# Antibody Fv against sulfur reduction protein DsrE

The target is sulfur reduction protein DsrE from the endosymbiont of *Galathealinum brachiosum*.

Target sequence: MVLGLLLITNGYKEDVIGLIKAGLNKGHTVNVFMMDEGVFYCQDKDIVALNDSDKISMSLCDRSCHLRGITAEMIPQSITEGSQLQNAMMHNAADRIINI

Starting antibody, heavy chain then light chain: VH: EVQLVESGGGLIQPGGSLRLSCSASEFDIFYFHMTWVRQAPGKGLEWVSIIKTTGSTHYADSVKGRFSISRDDSRNTLYLQMNSLRAEDTAVYYCARVYKVPGRPSPDNGLDIWGQGTMVTVSS VL: QSALTQPPSASGSPGQSVTISCTGTRSDVANLDYLSWYQQHPGKAPKLIISEATKRLSGVPARFSGSKSGNRASLTVSGLQTEDEADYYCSSWVSSRKQMVFGTGTKVTVL

The predicted pose of the binder on its target:
Amino acid sequence: MVLGLLLITNGYKEDVIGLIKAGLNKGHTVNVFMMDEGVFYCQDKDIVALNDSDKISMSLCDRSCHLRGITAEMIPQSITEGSQLQNAMMHNAADRIINI
Amino acid sequence: EVQLVESGGGLIQPGGSLRLSCSASEFDIFYFHMTWVRQAPGKGLEWVSIIKTTGSTHYADSVKGRFSISRDDSRNTLYLQMNSLRAEDTAVYYCARVYKVPGRPSPDNGLDIWGQGTMVTVSS
Amino acid sequence: QSALTQPPSASGSPGQSVTISCTGTRSDVANLDYLSWYQQHPGKAPKLIISEATKRLSGVPARFSGSKSGNRASLTVSGLQTEDEADYYCSSWVSSRKQMVFGTGTKVTVL
């Protein structure tokens, strides 16, 4: 199963971690896309640490970062800098999408 | 300016332990994969270890189980703990930063910033 | 046998061209899309000059160029100058082993 997580807001760290871990523990592929306020999760050490297998990917919207003062130098090297194209690809590939 | 400065090298007997430090200036190591590379006198470059931004670590076969890479993001410092040292570990040790290419989250890029190196000599 | 093999030496007169090969010797080092080249002068740290097999880093003279074909990458120094006398290393990440590997190194002498 391919699970998509669309992170739009900030402030739900425990829920985000819980959903990623639950998906990975069930053997699912987990794709995470961060946009709007959700881009701030890319600076969270605990969330970034989960992006460390071939079963998970993390990407974000470059425009959302620019609008919020997050420069390329402030995005961990393990996270793909992308666009709405990556969001559309996640929606097309996912069996289920959860918005937070 | 962006720089890396290694310290903690010296003379140590075989079987001993030594901890190297690498201080980063003008960039935040949290956002980069970081490496150690060594060069024995008169020899070529040998990759030693990497710590990824996720915190996961990988090692050369020659040092696995003896060396441990770590970092302290609050001090902007990379470490290499070297245990059970052997004569063949004698080398200049460099810390180096993985070059960031936008849109490429993997560690497969080259090393764009290097320190000056610190000498480790393992001898009786 | 090293995973990335280079000739031990190469030489040329000022103004000539020198080409250094870097050859993957195993199936897990046959894709060199992200191969890097480094220049190292005596007593100095290595300097990254080419990334992604062909891309010069900022400040690197245009006389340095990289190419690849199959399991072989090449660094060409055209218009050779005396300051180009150095050791040159290639490197690649080996995804199957989660390790970086350096080539065996090439000493370039300017005659």

The structures and binding outcomes on this page are all computed, and none has been measured. Residues are numbered sequentially along each chain.

## CDR-H3 against the target's helix end and loop

**Trial 1.** Heavy-chain Lys100Ala and Gly103Ile, made together in CDR-H3, are predicted to strongly disfavor binding to the target, so the starting design remains the incumbent. The Lys100 side chain hydrogen-bonds to the backbone of target Ala72 and Ile75 and packs against target Gln77. Gly103 only grazes target Thr80 and Glu81. With both substitutions the model finds no placement it trusts, so there are no new contacts to read. Alanine has neither the charge nor the hydrogen-bonding group of lysine, which probably matters here, but the share due to Ile103 is unknown.

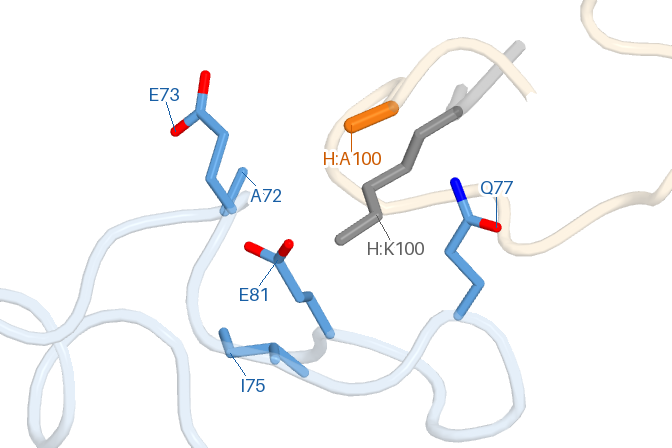
Close-up of heavy-chain Lys100Ala, with the old side chain in gray, the new one in orange and target residues Ala72, Glu73, Ile75, Gln77 and Glu81 in blue. These views use one predicted model apiece and draw its polar contacts as dashes; the description keeps to bonds found in a majority of the models.

**Trial 2.** As a result of heavy-chain Val98Gly and Gly103Asn, predicted affinity increases, and the double variant becomes the incumbent. Val98 packs on target Gln77, whereas Gly98 has only a glancing contact there. Asn103 lies near target Asp62 and Glu81 without a firm contact to either. Elsewhere, heavy-chain Lys52 in CDR-H2 loses its salt bridge with target Asp52. On paper the interface gives up more than it gains, so the contacts do not explain the improvement, and the two substitutions cannot be ranked against each other.

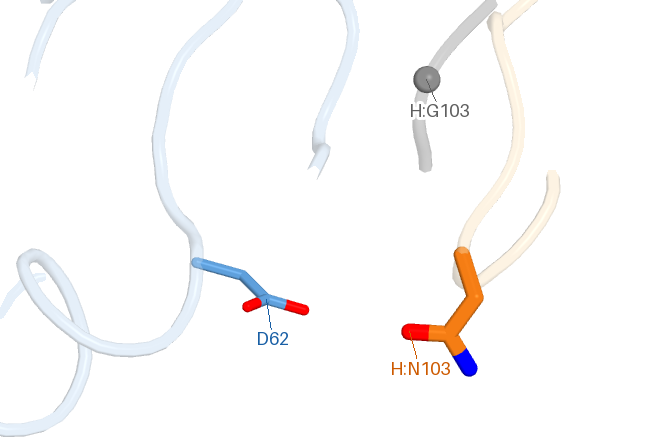
Close-up of heavy-chain Gly103Asn, the old binder laid onto the new pose, with target Asp62.

## CDR-H1 and CDR-H2, with partners in CDR-H3

**Trial 3.** Within the binder, the heavy-chain Thr54Ile and Tyr99Arg changes are predicted to decrease its affinity for the target by a large margin; the incumbent stands. Thr54, in CDR-H2, hydrogen-bonds to target Asp52 and packs on target Asn51 and Asp52. Tyr99, in CDR-H3, uses its backbone to hydrogen-bond to target Gln77. The model reaches no dependable pose for the pair. Isoleucine cannot hydrogen-bond to Asp52 through its side chain, a likely part of the problem, though Arg99 may contribute as well.

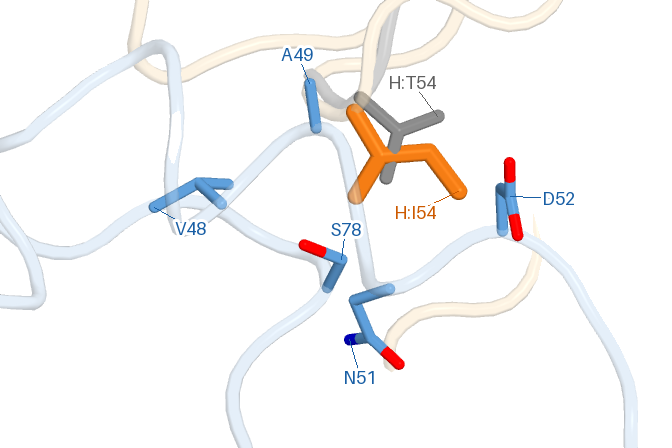
Close-up of heavy-chain Thr54Ile with target Val48, Ala49, Asn51, Asp52 and Ser78.

**Trial 4.** Heavy-chain Phe30Tyr and Tyr31Lys, neighbors in CDR-H1, are predicted to strongly disfavor binding to the target, and the incumbent is kept. Phe30 packs on target Gln43 and Lys45. Tyr31 does more: it hydrogen-bonds to target Gln43, packs on target Glu73, Met74, Ile75 and Pro76, and pairs backbone to backbone with target Gln77. The variant's binding position is too uncertain to interpret. Since Tyr30 keeps an aromatic ring and Lys31 does not, the loss of the ring at 31 is the more obvious suspect, but the trial does not separate them.

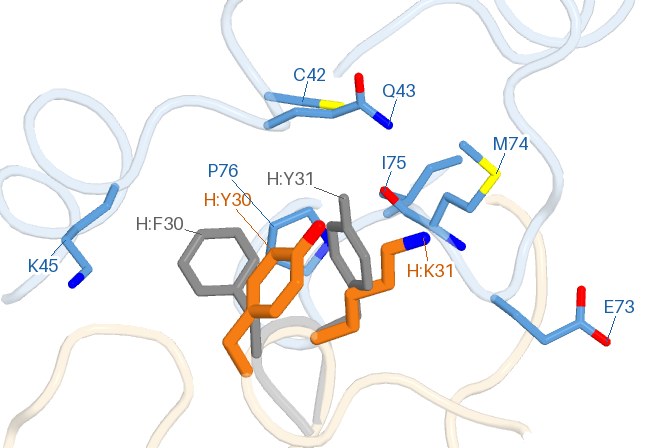
Close-up of heavy-chain Tyr31Lys and Phe30Tyr, the variant laid onto the earlier design's pose, with target Cys42, Gln43, Lys45, Glu73, Met74, Ile75 and Pro76.

**Trial 5.** As a result of heavy-chain Tyr99Thr and Lys100Leu, predicted affinity decreases sharply, leaving the incumbent in place. Before the change, the Tyr99 backbone hydrogen-bonds to target Gln77, while the Lys100 side chain reaches the backbone of target Ala72 and Ile75 and packs on Gln77. Afterward, no reliable arrangement emerges. Leucine offers bulk but no charge or hydrogen bond, so it probably cannot stand in for lysine. That agrees with trial 1, although Lys100 was again changed alongside another residue.

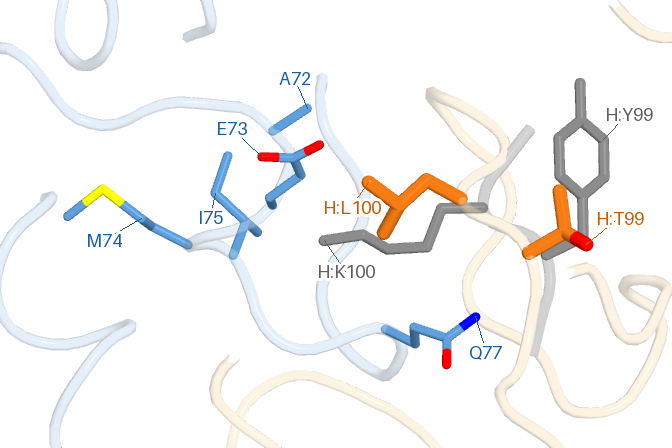
Close-up of heavy-chain Lys100Leu and Tyr99Thr with target Ala72, Glu73, Met74, Ile75 and Gln77.

**Trial 6.** Within the binder, the heavy-chain Phe30Leu and Phe32Asp changes are predicted to decrease its affinity for the target greatly, and the incumbent carries on. Phe30 packs on target Gln43 and Lys45; Phe32 makes only light contact with target Glu73 and Gln77. The model cannot place the variant with confidence. Asp32 would bring a negative charge toward the negative Glu73, a plausible source of repulsion, but the effect of Leu30 is mixed in.

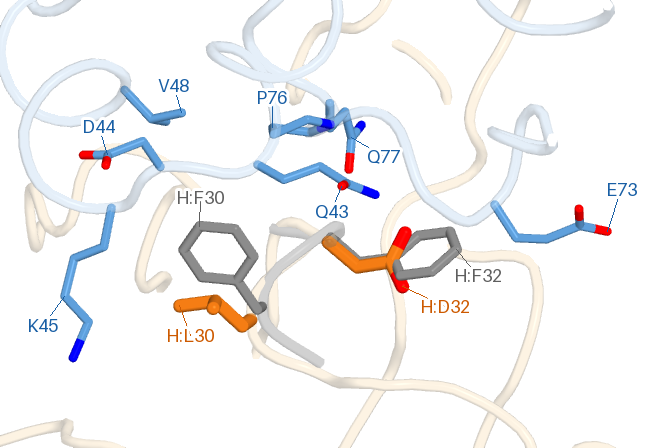
Close-up of heavy-chain Phe30Leu and Phe32Asp, the variant laid onto the earlier design's pose, with target Gln43, Asp44, Lys45, Val48, Glu73, Pro76 and Gln77.

**Trial 7.** Heavy-chain Tyr31Phe in CDR-H1 and Pro102Arg in CDR-H3 are together predicted to favor binding to the target, and this variant is the new incumbent. Phe31 loses the hydrogen bond to target Gln43 but keeps the packing on Glu73, Met74, Ile75 and Pro76 and the backbone pairing with Gln77. Pro102 has no lasting contact with the target, whereas Arg102 forms salt bridges with target Asp62 and Glu81 and packs on Glu81. The new pairing of opposite charges is a reasonable explanation, though this trial does not isolate it.

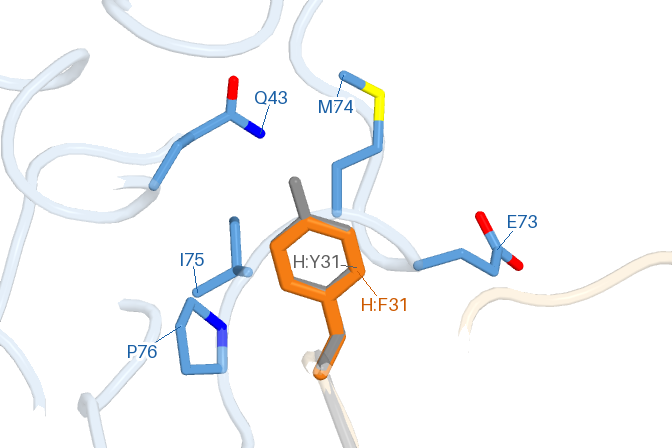
Close-up of heavy-chain Tyr31Phe with target Gln43, Glu73, Met74, Ile75 and Pro76.

**Trial 8.** As a result of heavy-chain Thr54Val and Asn103Arg, predicted affinity decreases by a wide margin; the incumbent is unchanged. Val54 still packs on target Asn51 and Asp52 but no longer hydrogen-bonds to Asp52. Asn103 pairs backbone to backbone with target Glu81; Arg103 gives up that pairing and gains a salt bridge with target Asp62. Valine is close to threonine in size, so the missing polar contact is a likely cost at position 54. How much Arg103 adds to the loss is unresolved.

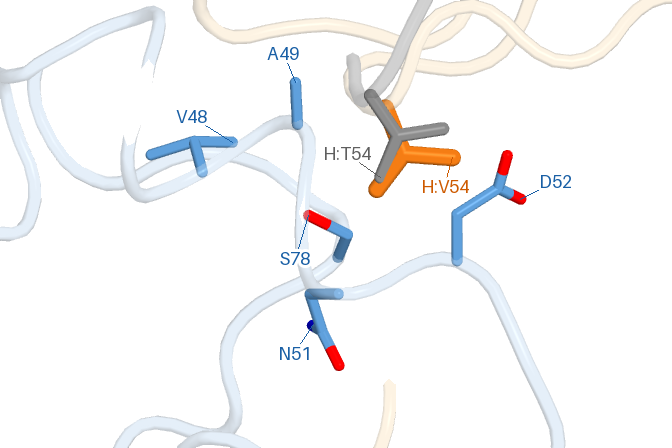
Close-up of heavy-chain Thr54Val with target Val48, Ala49, Asn51, Asp52 and Ser78.

## CDR-H1 at target Lys45, and the start of CDR-H3

**Trial 9.** Within the binder, the heavy-chain Phe30Ile change is predicted to increase its affinity for the target, and it is carried forward in the new incumbent. Phe30 packs on target Lys45, while Ile30 has no steady contact with the target at all. The substitution stands alone, so the gain belongs to it, but the contacts offer no reason for it.

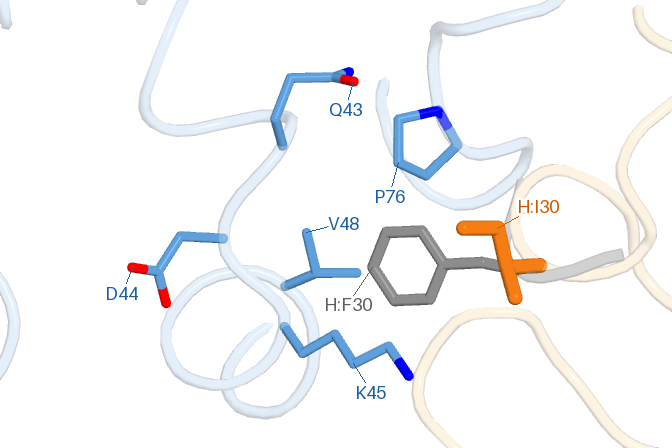
Close-up of heavy-chain Phe30Ile with target Gln43, Asp44, Lys45, Val48 and Pro76.

**Trial 10.** Heavy-chain Gly98Arg is predicted to strongly disfavor binding to the target, and the incumbent holds its place. Gly98 only brushes target Gln77. Arg98 packs on Gln77 and hydrogen-bonds to it through its backbone, and heavy-chain Arg102 gains packing on target Ala72. More contact thus accompanies a much poorer prediction. The contacts do not show why; the bulk of arginine at a glycine position is one possibility.

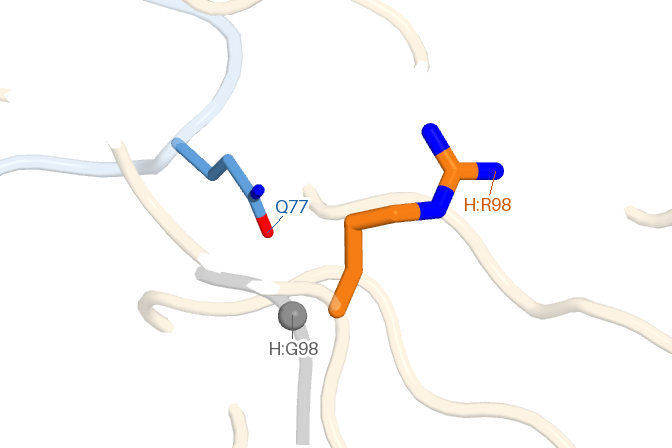
Close-up of heavy-chain Gly98Arg with target Gln77.

**Trial 11.** As a result of heavy-chain Gly98Asp, predicted affinity decreases markedly, and the incumbent survives. The light touch of Gly98 on target Gln77 gives way to a variant with no trustworthy pose. Arginine and aspartate carry opposite charges yet both fare badly in the predictions, so charge alone is a poor explanation. Having any sizeable side chain here may be the shared difficulty.

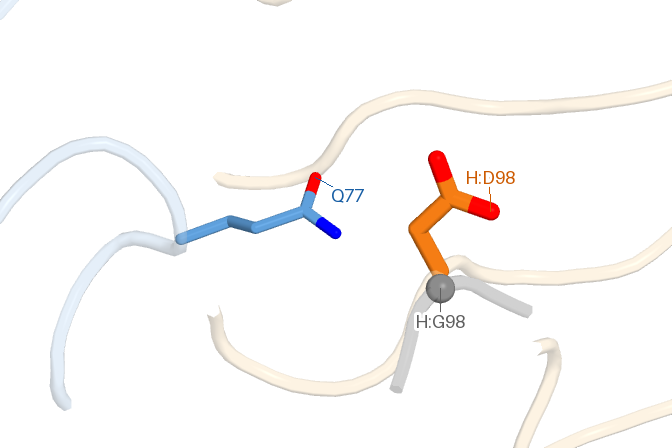
Close-up of heavy-chain Gly98Asp with target Gln77.

## CDR-H2 and CDR-H1 around target Pro76

**Trial 12.** Within the binder, the heavy-chain Thr53Glu change is predicted to decrease its affinity for the target, so the incumbent remains. Thr53 packs on target Pro76 and Gln77 and hydrogen-bonds to both the side chain and the backbone of target Ser78. Glu53 keeps all of this and adds packing on Ser78, but heavy-chain His33 loses its own packing on that serine. The larger glutamate may be displacing His33, a poor exchange when threonine already serves the site.

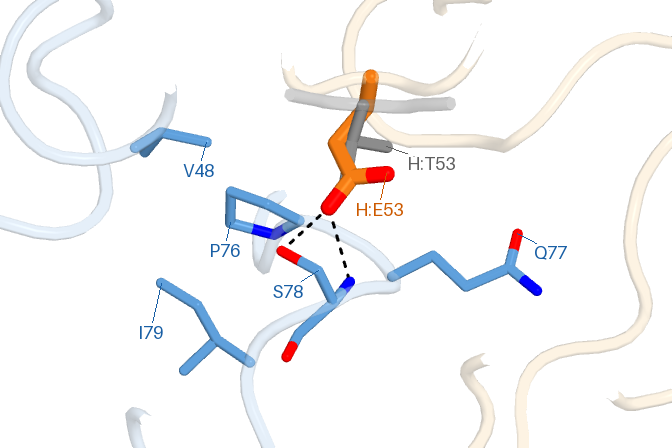
Close-up of heavy-chain Thr53Glu with target Val48, Pro76, Gln77, Ser78 and Ile79.

**Trial 13.** Heavy-chain Phe31Tyr is predicted to favor binding to the target, and the variant becomes the incumbent. Tyr31 regains the hydrogen bond to target Gln43, keeps its packing on Glu73, Met74 and Pro76, and still pairs with the Gln77 backbone. Packing on target Ile75 is lost, as is the backbone hydrogen bond from heavy-chain Tyr99 to Gln77. The polar hydroxyl, which phenylalanine lacks, probably accounts for the gain. It also suggests that Phe31 was not the source of the improvement in trial 7.

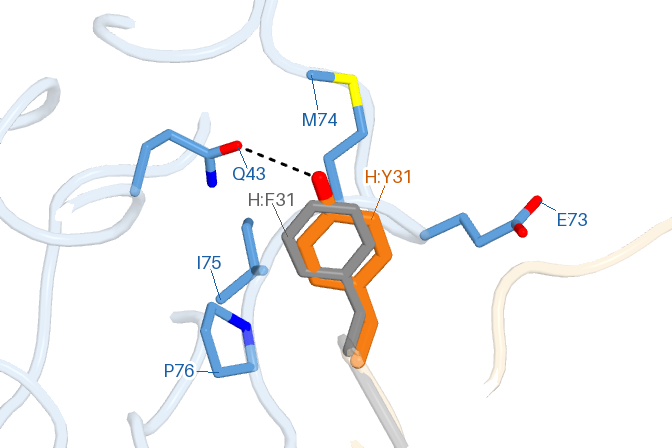
Close-up of heavy-chain Phe31Tyr with target Gln43, Glu73, Met74, Ile75 and Pro76.

## CDR-H3 once more, then CDR-H1 with CDR-H2

**Trial 14.** As a result of heavy-chain Gly98Pro and Pro105Ala, predicted affinity decreases heavily, and the incumbent stays. Pro98 packs on target Gln77, and Ala105 packs on target Ser78 and Ile79 where Pro105 only skims Thr80. Heavy-chain Tyr31 regains packing on target Ile75, and Lys52 its salt bridge with Asp52. Against that, heavy-chain Lys100 loses a hydrogen bond to the backbone of target Glu73, the Asn103 backbone loses one to target Gln86, and Ser106 no longer packs on Gln77. These losses across CDR-H3 may outweigh the gains, but neither substitution can be singled out.

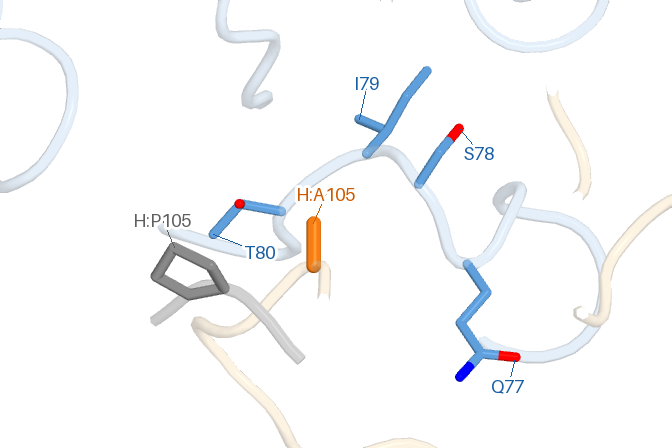
Close-up of heavy-chain Pro105Ala with target Gln77, Ser78, Ile79 and Thr80.

**Trial 15.** Within the binder, the heavy-chain Asp28Tyr and Thr54Ala changes are predicted to decrease its affinity for the target, and the incumbent is retained. Tyr28 keeps the backbone hydrogen bond to target Glu73 and removes a negative charge that sat close to it. Ala54 packs on target Ala49 and Asp52 but loses the hydrogen bond to Asp52 and the contact with Asn51. The missing hydrogen bond is the likelier cost, though Tyr28 is not cleared.

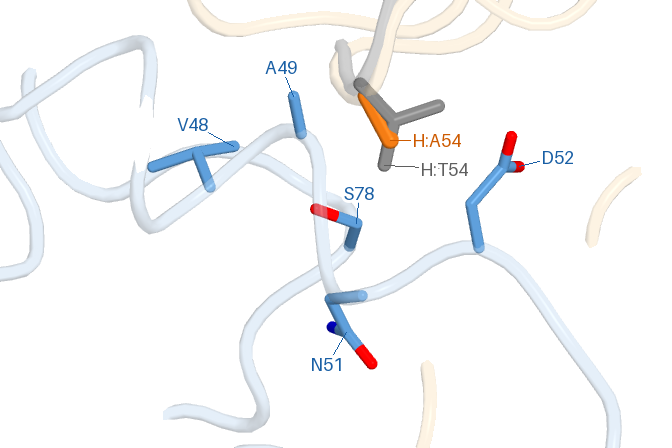
Close-up of heavy-chain Thr54Ala with target Val48, Ala49, Asn51, Asp52 and Ser78.

## The overall best design

The best design is the variant from trial 13. It differs from the start by heavy-chain Phe30Ile, Val98Gly, Pro102Arg and Gly103Asn, with Tyr31 back in its original form, and it is predicted to bind far better than the starting antibody.

Final design, heavy chain then light chain: VH: EVQLVESGGGLIQPGGSLRLSCSASEFDIIYFHMTWVRQAPGKGLEWVSIIKTTGSTHYADSVKGRFSISRDDSRNTLYLQMNSLRAEDTAVYYCARGYKVRNRPSPDNGLDIWGQGTMVTVSS VL: QSALTQPPSASGSPGQSVTISCTGTRSDVANLDYLSWYQQHPGKAPKLIISEATKRLSGVPARFSGSKSGNRASLTVSGLQTEDEADYYCSSWVSSRKQMVFGTGTKVTVL

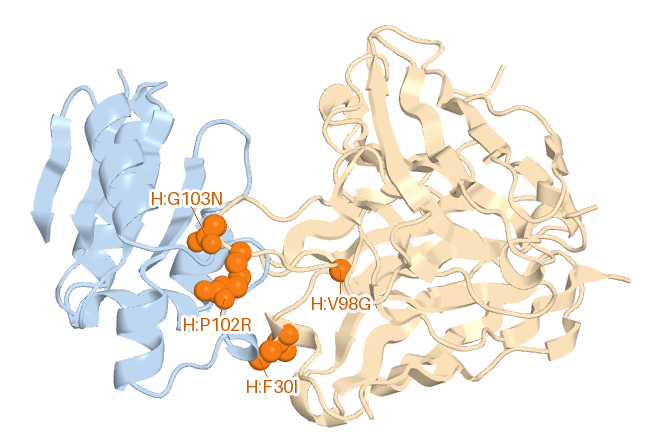
The whole final complex, target in pale blue and binder in pale orange, with the side chains that differ from the start shown as orange spheres.

## What this target wants from a binder

The predicted interface rests on the heavy chain. At position 31 the predictions favor tyrosine: its ring packs along target Glu73, Met74 and Pro76 while it hydrogen-bonds to Gln43. Phenylalanine is workable but weaker, and lysine appears only in a failed pair. Position 30 favors isoleucine over phenylalanine, for reasons the contacts do not reveal.

In CDR-H2, a small side chain able to hydrogen-bond suits the site. Threonine at 53 is preferred to glutamate beside target Ser78. Threonine at 54 answers target Asp52, and isoleucine, valine and alanine all accompany losses there, always with a second substitution.

In CDR-H3, position 98 is best left as glycine: arginine and aspartate each do much worse alone, and proline does so in a pair. Lysine at 100 appears valuable for reaching the target backbone, since both pairs that remove it fail. Arginine at 102 suits the acidic patch of target Asp62 and Glu81, though its benefit was never isolated.

The predictions advise against placing negative charge near target Glu73, as with Asp32, though that evidence is also shared. They also warn against counting contacts: Arg98 adds them and loses, while Ile30 gives them up and gains.